# Nanobody variants against a bacterial DUF4911 domain-containing protein

The target is a DUF4911 domain-containing protein from bacteria, and the binder is a nanobody of 122 residues. Residues are numbered sequentially along each chain, not by an antibody scheme.

Target sequence: MLFEQGKKSEFLMKQDQLVHTIIRVPKEESAFVYFTLEANEGLSFYSTLEESLGQGYRDIVIKTHTSLEAELDHLMEVLGKEINFEVKLRETIEDA
Starting binder sequence: EVQLQASGGGLVQAGGSLRLSCAASGSITSNTIMAWYRQSPGKERELVAKSLGDRTDYADSVKGRFTISNDAAKNTVDLQMNSLKPEDTAVYYCNALFIIITDDETVEDEVWGQGTQVTVSS

Computed backbone of the complex, before any changes:
Amino acid sequence: MLFEQGKKSEFLMKQDQLVHTIIRVPKEESAFVYFTLEANEGLSFYSTLEESLGQGYRDIVIKTHTSLEAELDHLMEVLGKEINFEVKLRETIEDA
Amino acid sequence: EVQLQASGGGLVQAGGSLRLSCAASGSITSNTIMAWYRQSPGKERELVAKSLGDRTDYADSVKGRFTISNDAAKNTVDLQMNSLKPEDTAVYYCNALFIIITDDETVEDEVWGQGTQVTVSS
């Protein structure tokens, strides 16, 4: 079985990385964030961090493949026109 | 446990109309994302329309022809489909994402309904 080393190496460098974003929103806007993210093809997944529970806000984790970073940036711009949110963290991590 | 029941499918000529209805066994709230998807043979399931309270969004292929709406009294979400085309032929599925937000918790629960066939003859 022949293995495409160049293609696999390029794949590992580009497709094993995620943009890890944490945003803080007023808790009542959480459903709208999920609505915005839902059914947008290519976005990874999102969840609410448990340590923000019991507060007036929610911290939402968004993990996005780096090949879709431009789509994420556009989505954040669209969200910012509708709600106030704070970017708590944005980093690139390895896809484990 | 919430269940979804889709109905209203059938055979209709091009240019005609149909109204699909999705009845939920539990309460639909302002934090419930309701959606209609469709799947044609040999194709992937695609989003048609979604709603969150008064907010709506549509696939480009159906904008201006389809309208998603909620009926709180009947606990349903409906899809009014006008100016139907043969390419609208598909199995239509309703979907609900229940988001429960409390001081102590955010819980997500996704539910799919059974499909209802829509066939548009040319």

Structures and outcomes alike are computed, not measured: each verdict on binding comes from a predicted score for the interface, and whether any of these designs binds in reality is unknown.

The site on the target is mixed in character. Its helical part offers a greasy patch around Ala31, Phe32, Tyr34 and Phe35, with Lys27 and Glu28 at one end and Glu82 also within the site. Strand residues Tyr46, Thr48 and Arg58 and loop residues Glu38, Leu53 and Gly54 add polar, charged and hydrophobic features. The starting nanobody had no reliably predicted placement on this surface, so its contacts could not be read with confidence.

Variant 1 carried one change, E105R, in CDR3 of the binder. It is predicted to be harmless, with affinity about level with the parent sequence, which stayed as it was. The change replaces a negative side chain with a positive one, but neither version was placed reliably against the target, so the contacts cannot say why the reversal mattered so little.

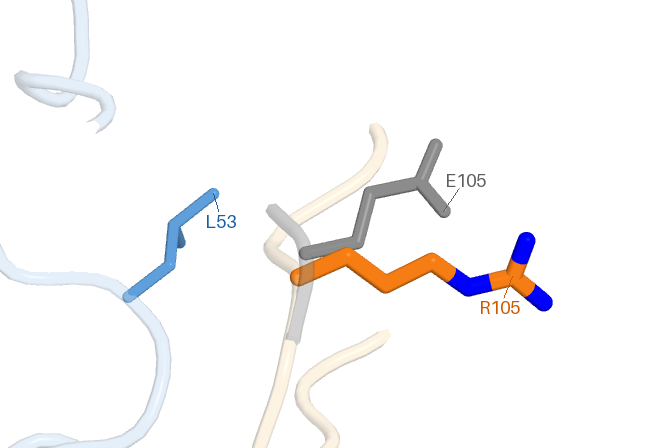
E105R in the binder, old side chain gray and new one orange, near target residue Leu53 in blue. The close-ups each come from a single predicted structure, whose polar contacts are dashed; only those that persist from model to model count as bonds in the text.

Variant 2 combined D57N in CDR2 with I99R in CDR3. Together they are expected to reduce affinity, and the parent sequence was kept. The first change removes a negative charge, while the second puts a long, positive side chain where a hydrophobic one had been. With no dependable contacts before or after, the loss cannot be assigned to either.

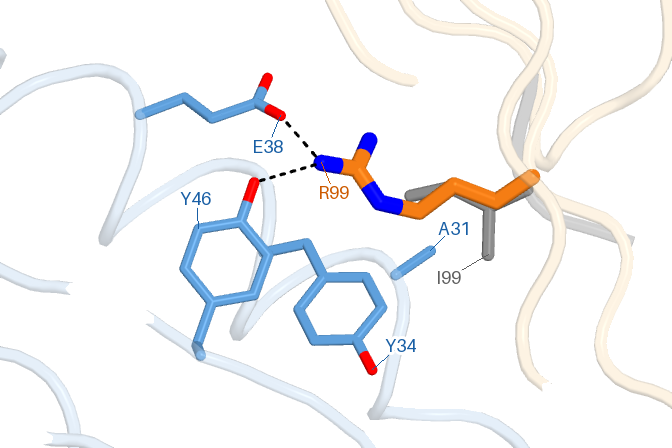
I99R in the binder, near target residues Ala31, Tyr34, Glu38 and Tyr46.

Variant 3 placed two tyrosines in CDR2, L52Y and D57Y. The pair underperformed the parent sequence in silico and was not carried forward. Tyrosine is aromatic and bulkier than either residue it replaced, but the binder's placement was again uncertain, so the contacts offer no explanation.

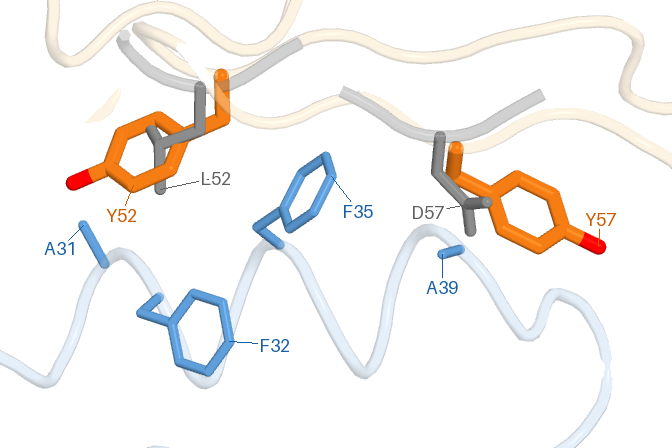
L52Y and D57Y in the binder, near target residues Ala31, Phe32, Phe35 and Ala39.

Variant 4 paired K50E in CDR2 with I99R in CDR3. Predicted affinity decreased, and the parent sequence remained in place. One change reverses a charge and the other introduces one. I99R had now appeared in two weaker variants, each time with a partner, so its own effect was still not isolated, and no reliable contacts were available to separate the two.

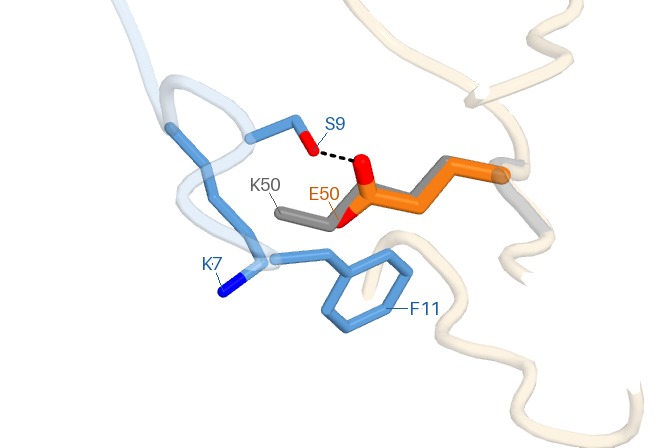
K50E, with the old binder laid onto the new pose, near target residues Lys7, Ser9 and Phe11.

Variant 5 made the single change L52V in CDR2. It is predicted to be harmful, so Leu52 stayed. Valine is also hydrophobic but smaller, and a loss of greasy surface may be the reason. That is only an inference, since neither side chain had a trustworthy position on the target.

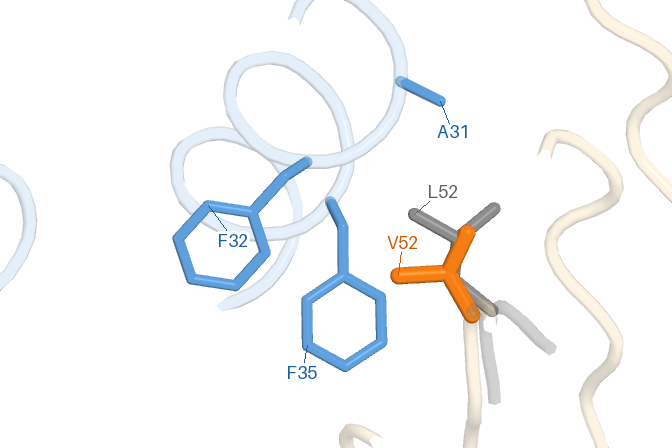
L52V in the binder, near target residues Ala31, Phe32 and Phe35.

Variant 6 tested R55K, also in CDR2. Predicted affinity was essentially unchanged, and the parent sequence was retained. Both side chains are long and positively charged, which may be why the exchange was tolerated. The new Lys55 was modelled against Phe32 and Phe35 of the target; the old Arg55 had no reliable contacts for comparison.

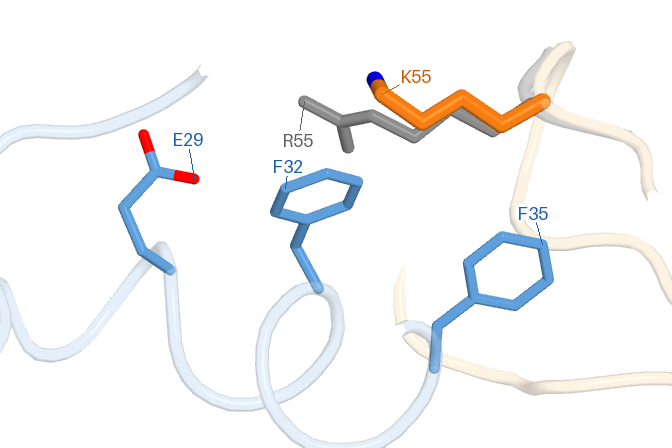
R55K in the binder, near target residues Glu29, Phe32 and Phe35.

Variant 7 kept the same CDR2 change, R55K, and added D104Q in CDR3. The combination is predicted to be harmless, neither helping nor hurting noticeably, and it was not adopted. D104Q removes a negative charge while leaving a polar side chain. No confident contacts were seen for either position, so the near-neutral result has no structural explanation.

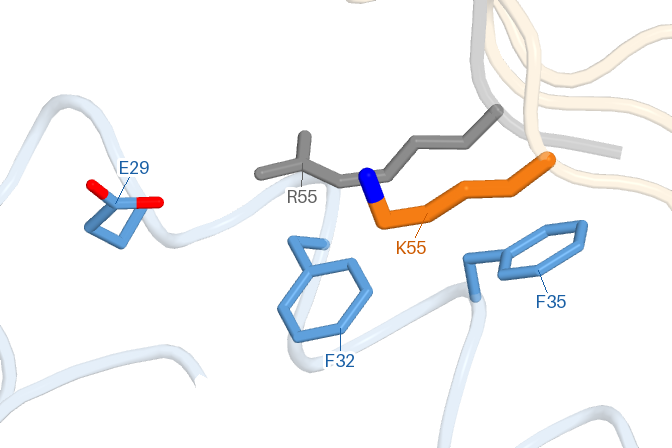
R55K in the binder, near target residues Glu29, Phe32 and Phe35.

Variant 8 changed one CDR3 residue, T102D. It is predicted to stabilize the complex, a plain improvement, and Asp102 was carried into the parent sequence. The former Thr102 had no reliable contact, while the new aspartate came only into slight contact with Arg58 of the target. Attraction between opposite charges may contribute, but so light a touch does not fully account for the gain.

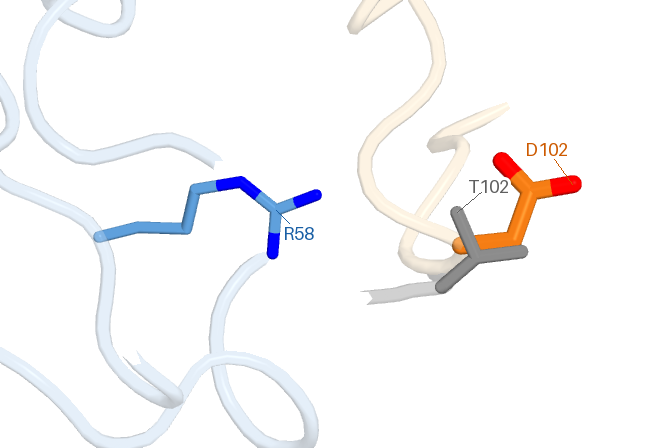
T102D in the binder, near target residue Arg58.

Variant 9 introduced D103F, next door in CDR3. It underperformed in silico, and Asp103 was retained. In the parent sequence, Asp103 formed salt bridges with Lys27 and Arg58 of the target, and its side chain also hydrogen-bonded to the backbone of Gly54 and packed against that residue. Phe103 kept only a marginal contact with Arg58. The likely reason is the loss of a negative charge between two positive target residues.

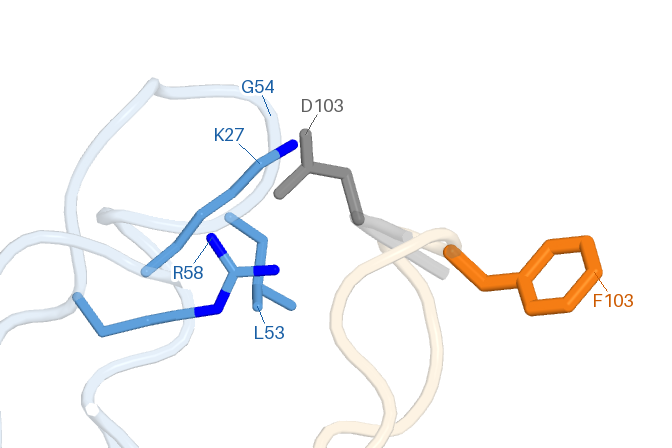
D103F in the binder, near target residues Lys27, Leu53, Gly54 and Arg58.

Variant 10 joined L52V in CDR2 to E108F in CDR3. The pair is predicted to destabilize the complex strongly, and neither change was kept. Leu52 had nestled against Ala31, Phe32 and Phe35 of the target, and Glu108 had rested on Tyr34. Neither replacement had a dependable contact. Reduced hydrophobic surface at position 52 could be part of the cause, but this variant does not show how much each change cost.

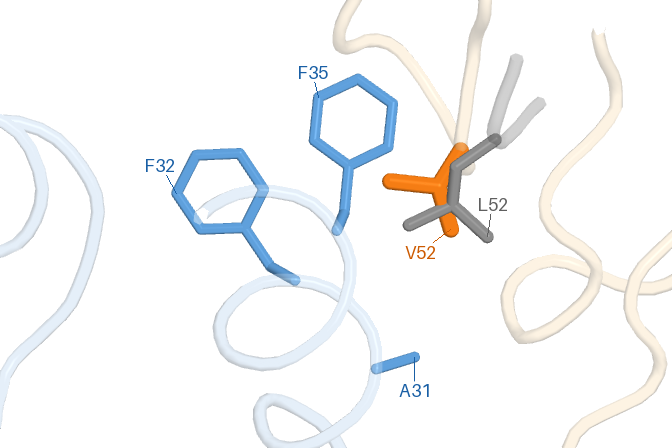
L52V in the binder, near target residues Ala31, Phe32 and Phe35.

Variant 11 combined N31S in CDR1 with I99F in CDR3. Predicted affinity fell sharply, leaving the parent sequence unchanged. Asn31 had packed against Ala31 of the target, and Ile99 had sat among Ser30, Ala31 and Tyr34. Reliable contacts vanished at both positions. Phenylalanine is hydrophobic like isoleucine but larger and aromatic, so greasiness alone may not be enough at position 99; the paired serine change leaves that open.

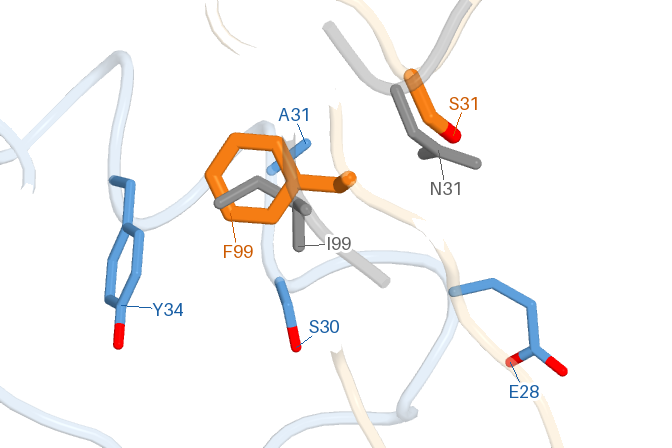
I99F and N31S in the binder, near target residues Glu28, Ser30, Ala31 and Tyr34.

Variant 12 made I33V in CDR1 and I101T in CDR3. Together they are expected to reduce affinity, and both isoleucines stayed. Ile33 had packed on Tyr34 and Phe35 of the target. Ile101 had packed on Glu28, while its backbone hydrogen-bonded to Lys27. Neither new residue had a confident contact. Both changes trim hydrophobic surface, a possible shared reason, though their separate effects are unknown.

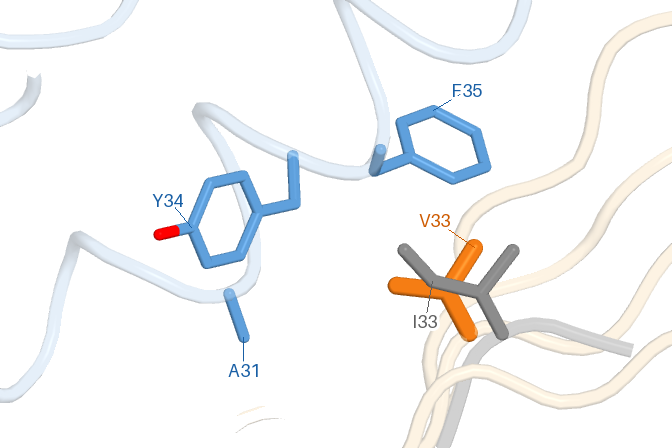
I33V in the binder, near target residues Ala31, Tyr34 and Phe35.

Variant 13 brought in two aromatic residues, T56W in CDR2 and E108Y in CDR3. The pair is predicted to be harmful and was left out of the parent sequence. Trp56 touched Phe35 of the target no more than Thr56 had, so its extra bulk bought no visible contact. Tyr108 kept the packing on Tyr34 and added a hydrogen bond to it. Elsewhere, the backbone hydrogen bond from Ile101 to Lys27 disappeared, as did the packing of Asp103 on Gly54, while some new contacts formed. This mixed picture does not settle which change was responsible.

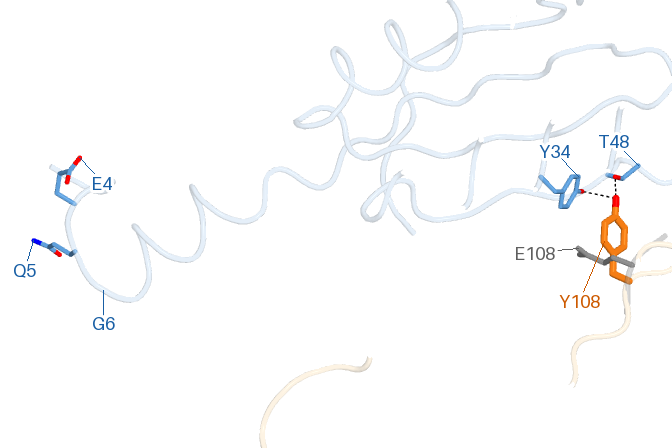
E108Y in the binder, near target residues Glu4, Gln5, Gly6, Tyr34 and Thr48.

Variant 14 carried two CDR3 changes, I101L and E110R. It outperformed the parent sequence in silico by a clear margin, and both changes were carried forward. Leu101 preserved the backbone hydrogen bond to Lys27 of the target but lost the packing on Glu28. Glu110 had made no steady contact; Arg110 formed a salt bridge with Glu38. The Lys50 side chain also gained a hydrogen bond to the backbone of Thr36, and Val107 now packed on Arg58. Pairing opposite charges at Glu38 is a plausible source of the gain, though the two changes were not separated here.

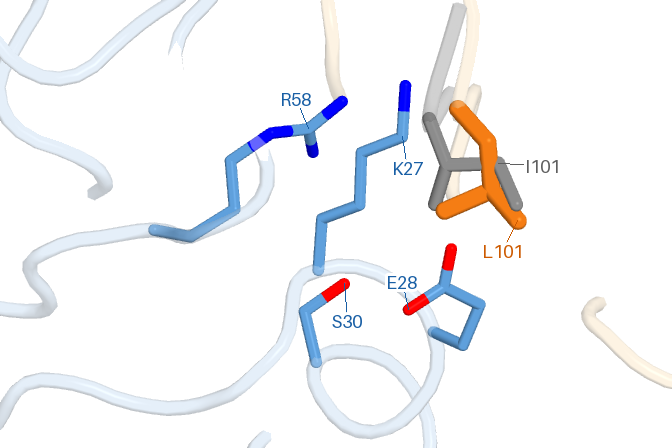
I101L in the binder, near target residues Lys27, Glu28, Ser30 and Arg58.

Variant 15 put I33V in CDR1 together with D103F in CDR3. Predicted affinity decreased, and neither was adopted. Val33 held on to Phe35 of the target but lost Tyr34. Asp103 gave up its salt bridges to Lys27 and Arg58 and its hydrogen bond to the Gly54 backbone, leaving Phe103 only lightly touching Leu53 and Arg58. Backbone hydrogen bonds from Ile100 to Arg58 and from Leu101 to Lys27 went too. The lost charge pairing probably matters, but the share due to I33V is unclear.

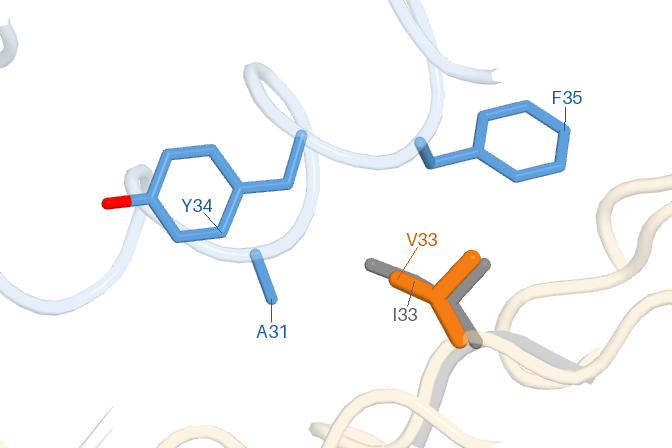
I33V in the binder, near target residues Ala31, Tyr34 and Phe35.

Variant 16 made E108L alone in CDR3. It is predicted to destabilize the complex, so Glu108 was kept. Glu108 had both packed on and hydrogen-bonded to Tyr34 of the target; Leu108 still packed there, but its nonpolar side chain cannot form the hydrogen bond. That loss is a reasonable inference for the cause, although the whole pose also shifted, costing Leu97 its packing on Tyr34 and removing the backbone hydrogen bonds to Arg58 and Lys27.

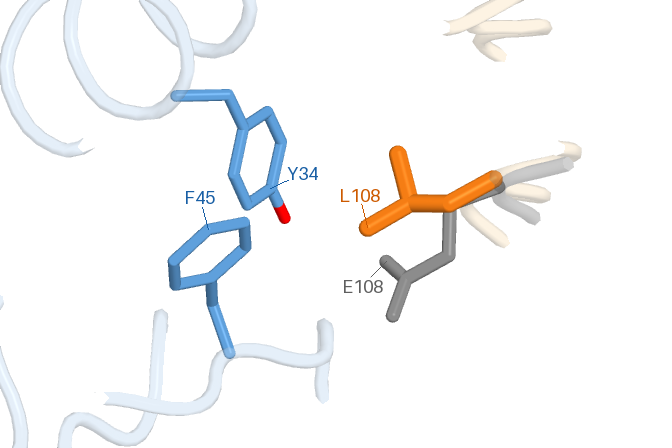
E108L, with the old binder laid onto the new pose, near target residues Tyr34 and Phe45.

Variant 17 tested R110Y, a single CDR3 change. It is expected to reduce affinity, and Arg110 remained. Its salt bridge with Glu38 of the target became a hydrogen bond from Tyr110, and the Lys50 hydrogen bond to the Thr36 backbone was lost. Tyrosine can still reach the glutamate here but lacks arginine's positive charge, which likely explains the poorer prediction.

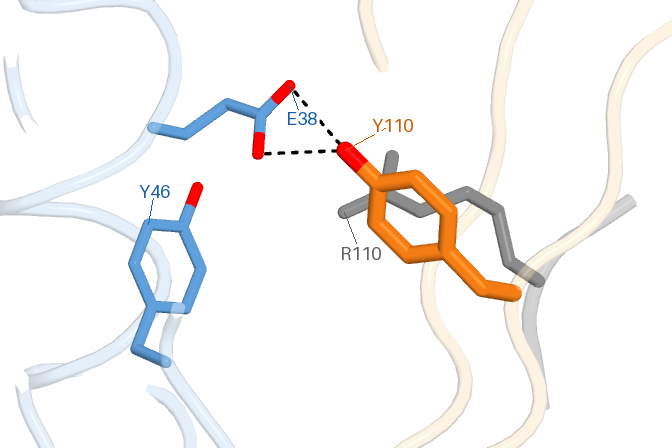
R110Y in the binder, near target residues Glu38 and Tyr46.

Variant 18 combined I100S and V107P, both in CDR3. The pair is predicted to be helpful, a plain gain, and both changes were taken into the parent sequence. Ser100 preserved the backbone hydrogen bond to Arg58 of the target, a contact that does not depend directly on the side chain. Pro107 exchanged Val107's packing on Arg58 for packing on Thr48 and Leu53, and the Glu108 side chain gained a hydrogen bond to the Thr48 backbone. The new contacts around position 107 may help, but the contribution of each change remains unresolved.

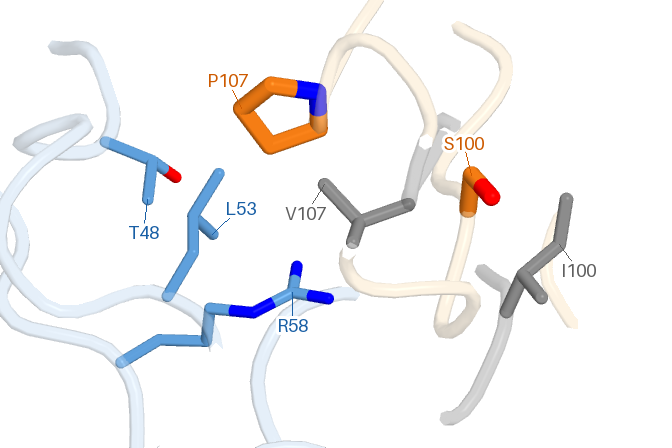
V107P and I100S in the binder, near target residues Thr48, Leu53 and Arg58.

The best design overall is the one reached with this last pair. It carries I100S, I101L, T102D, V107P and E110R, and its predicted affinity is far better than that of the starting nanobody, with moderate confidence in the modelled interface.

Best binder sequence: EVQLQASGGGLVQAGGSLRLSCAASGSITSNTIMAWYRQSPGKERELVAKSLGDRTDYADSVKGRFTISNDAAKNTVDLQMNSLKPEDTAVYYCNALFISLDDDETPEDRVWGQGTQVTVSS

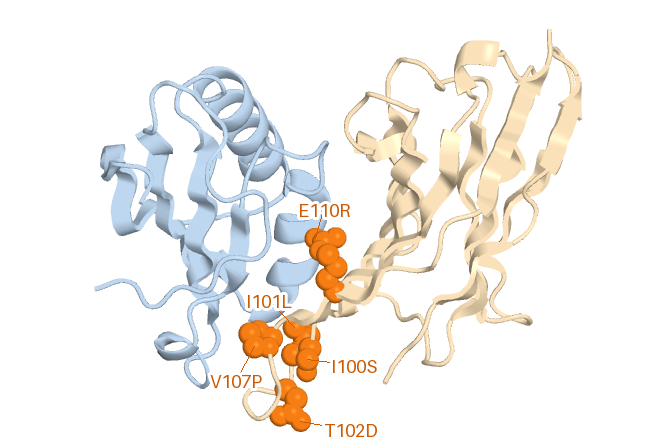
The whole complex, with the target in pale blue, the binder in pale orange and the side chains that differ from the start as orange spheres.

What this target wants, as far as the predictions go, is a greasy center with well-placed charges around it. For the patch formed by Ala31, Phe32, Tyr34 and Phe35, they favor medium-sized hydrophobic side chains at binder positions 33, 52 and 99. The evidence is firmest at 52, where valine alone was worse; tyrosine there also lost, but with a partner. Valine at 33 and arginine or phenylalanine at 99 appeared only in weaker pairs, so those lessons are more tentative.

Around this center, charge matters. The predictions favor aspartate at 103, facing Lys27 and Arg58, and phenylalanine there is best avoided. They favor arginine over tyrosine at 110, opposite Glu38. At 108, glutamate serves better than leucine, combining contact with Tyr34 and hydrogen bonding to Tyr34 and Thr48; the aromatic replacements also lost, though only in pairs. Aspartate at 102 helped by itself, for reasons the contacts only partly show.

Lys50 reaches Glu38 and the backbone of the nearby helix, so a positive residue looks sensible there, but its reversal to glutamate was tested only alongside I99R. At 55, arginine packs on Phe32 and Phe35 and pairs with Glu82; lysine seemed interchangeable, but only before the binder had a confident placement. Serine at 100 and proline at 107 are favored as a pair, and leucine at 101 came in with Arg110, so none of these three has been proven alone. The general caution is to avoid trading a charged or hydrogen-bonding contact for bulk, or trimming the hydrophobic side chains that cover the helical patch.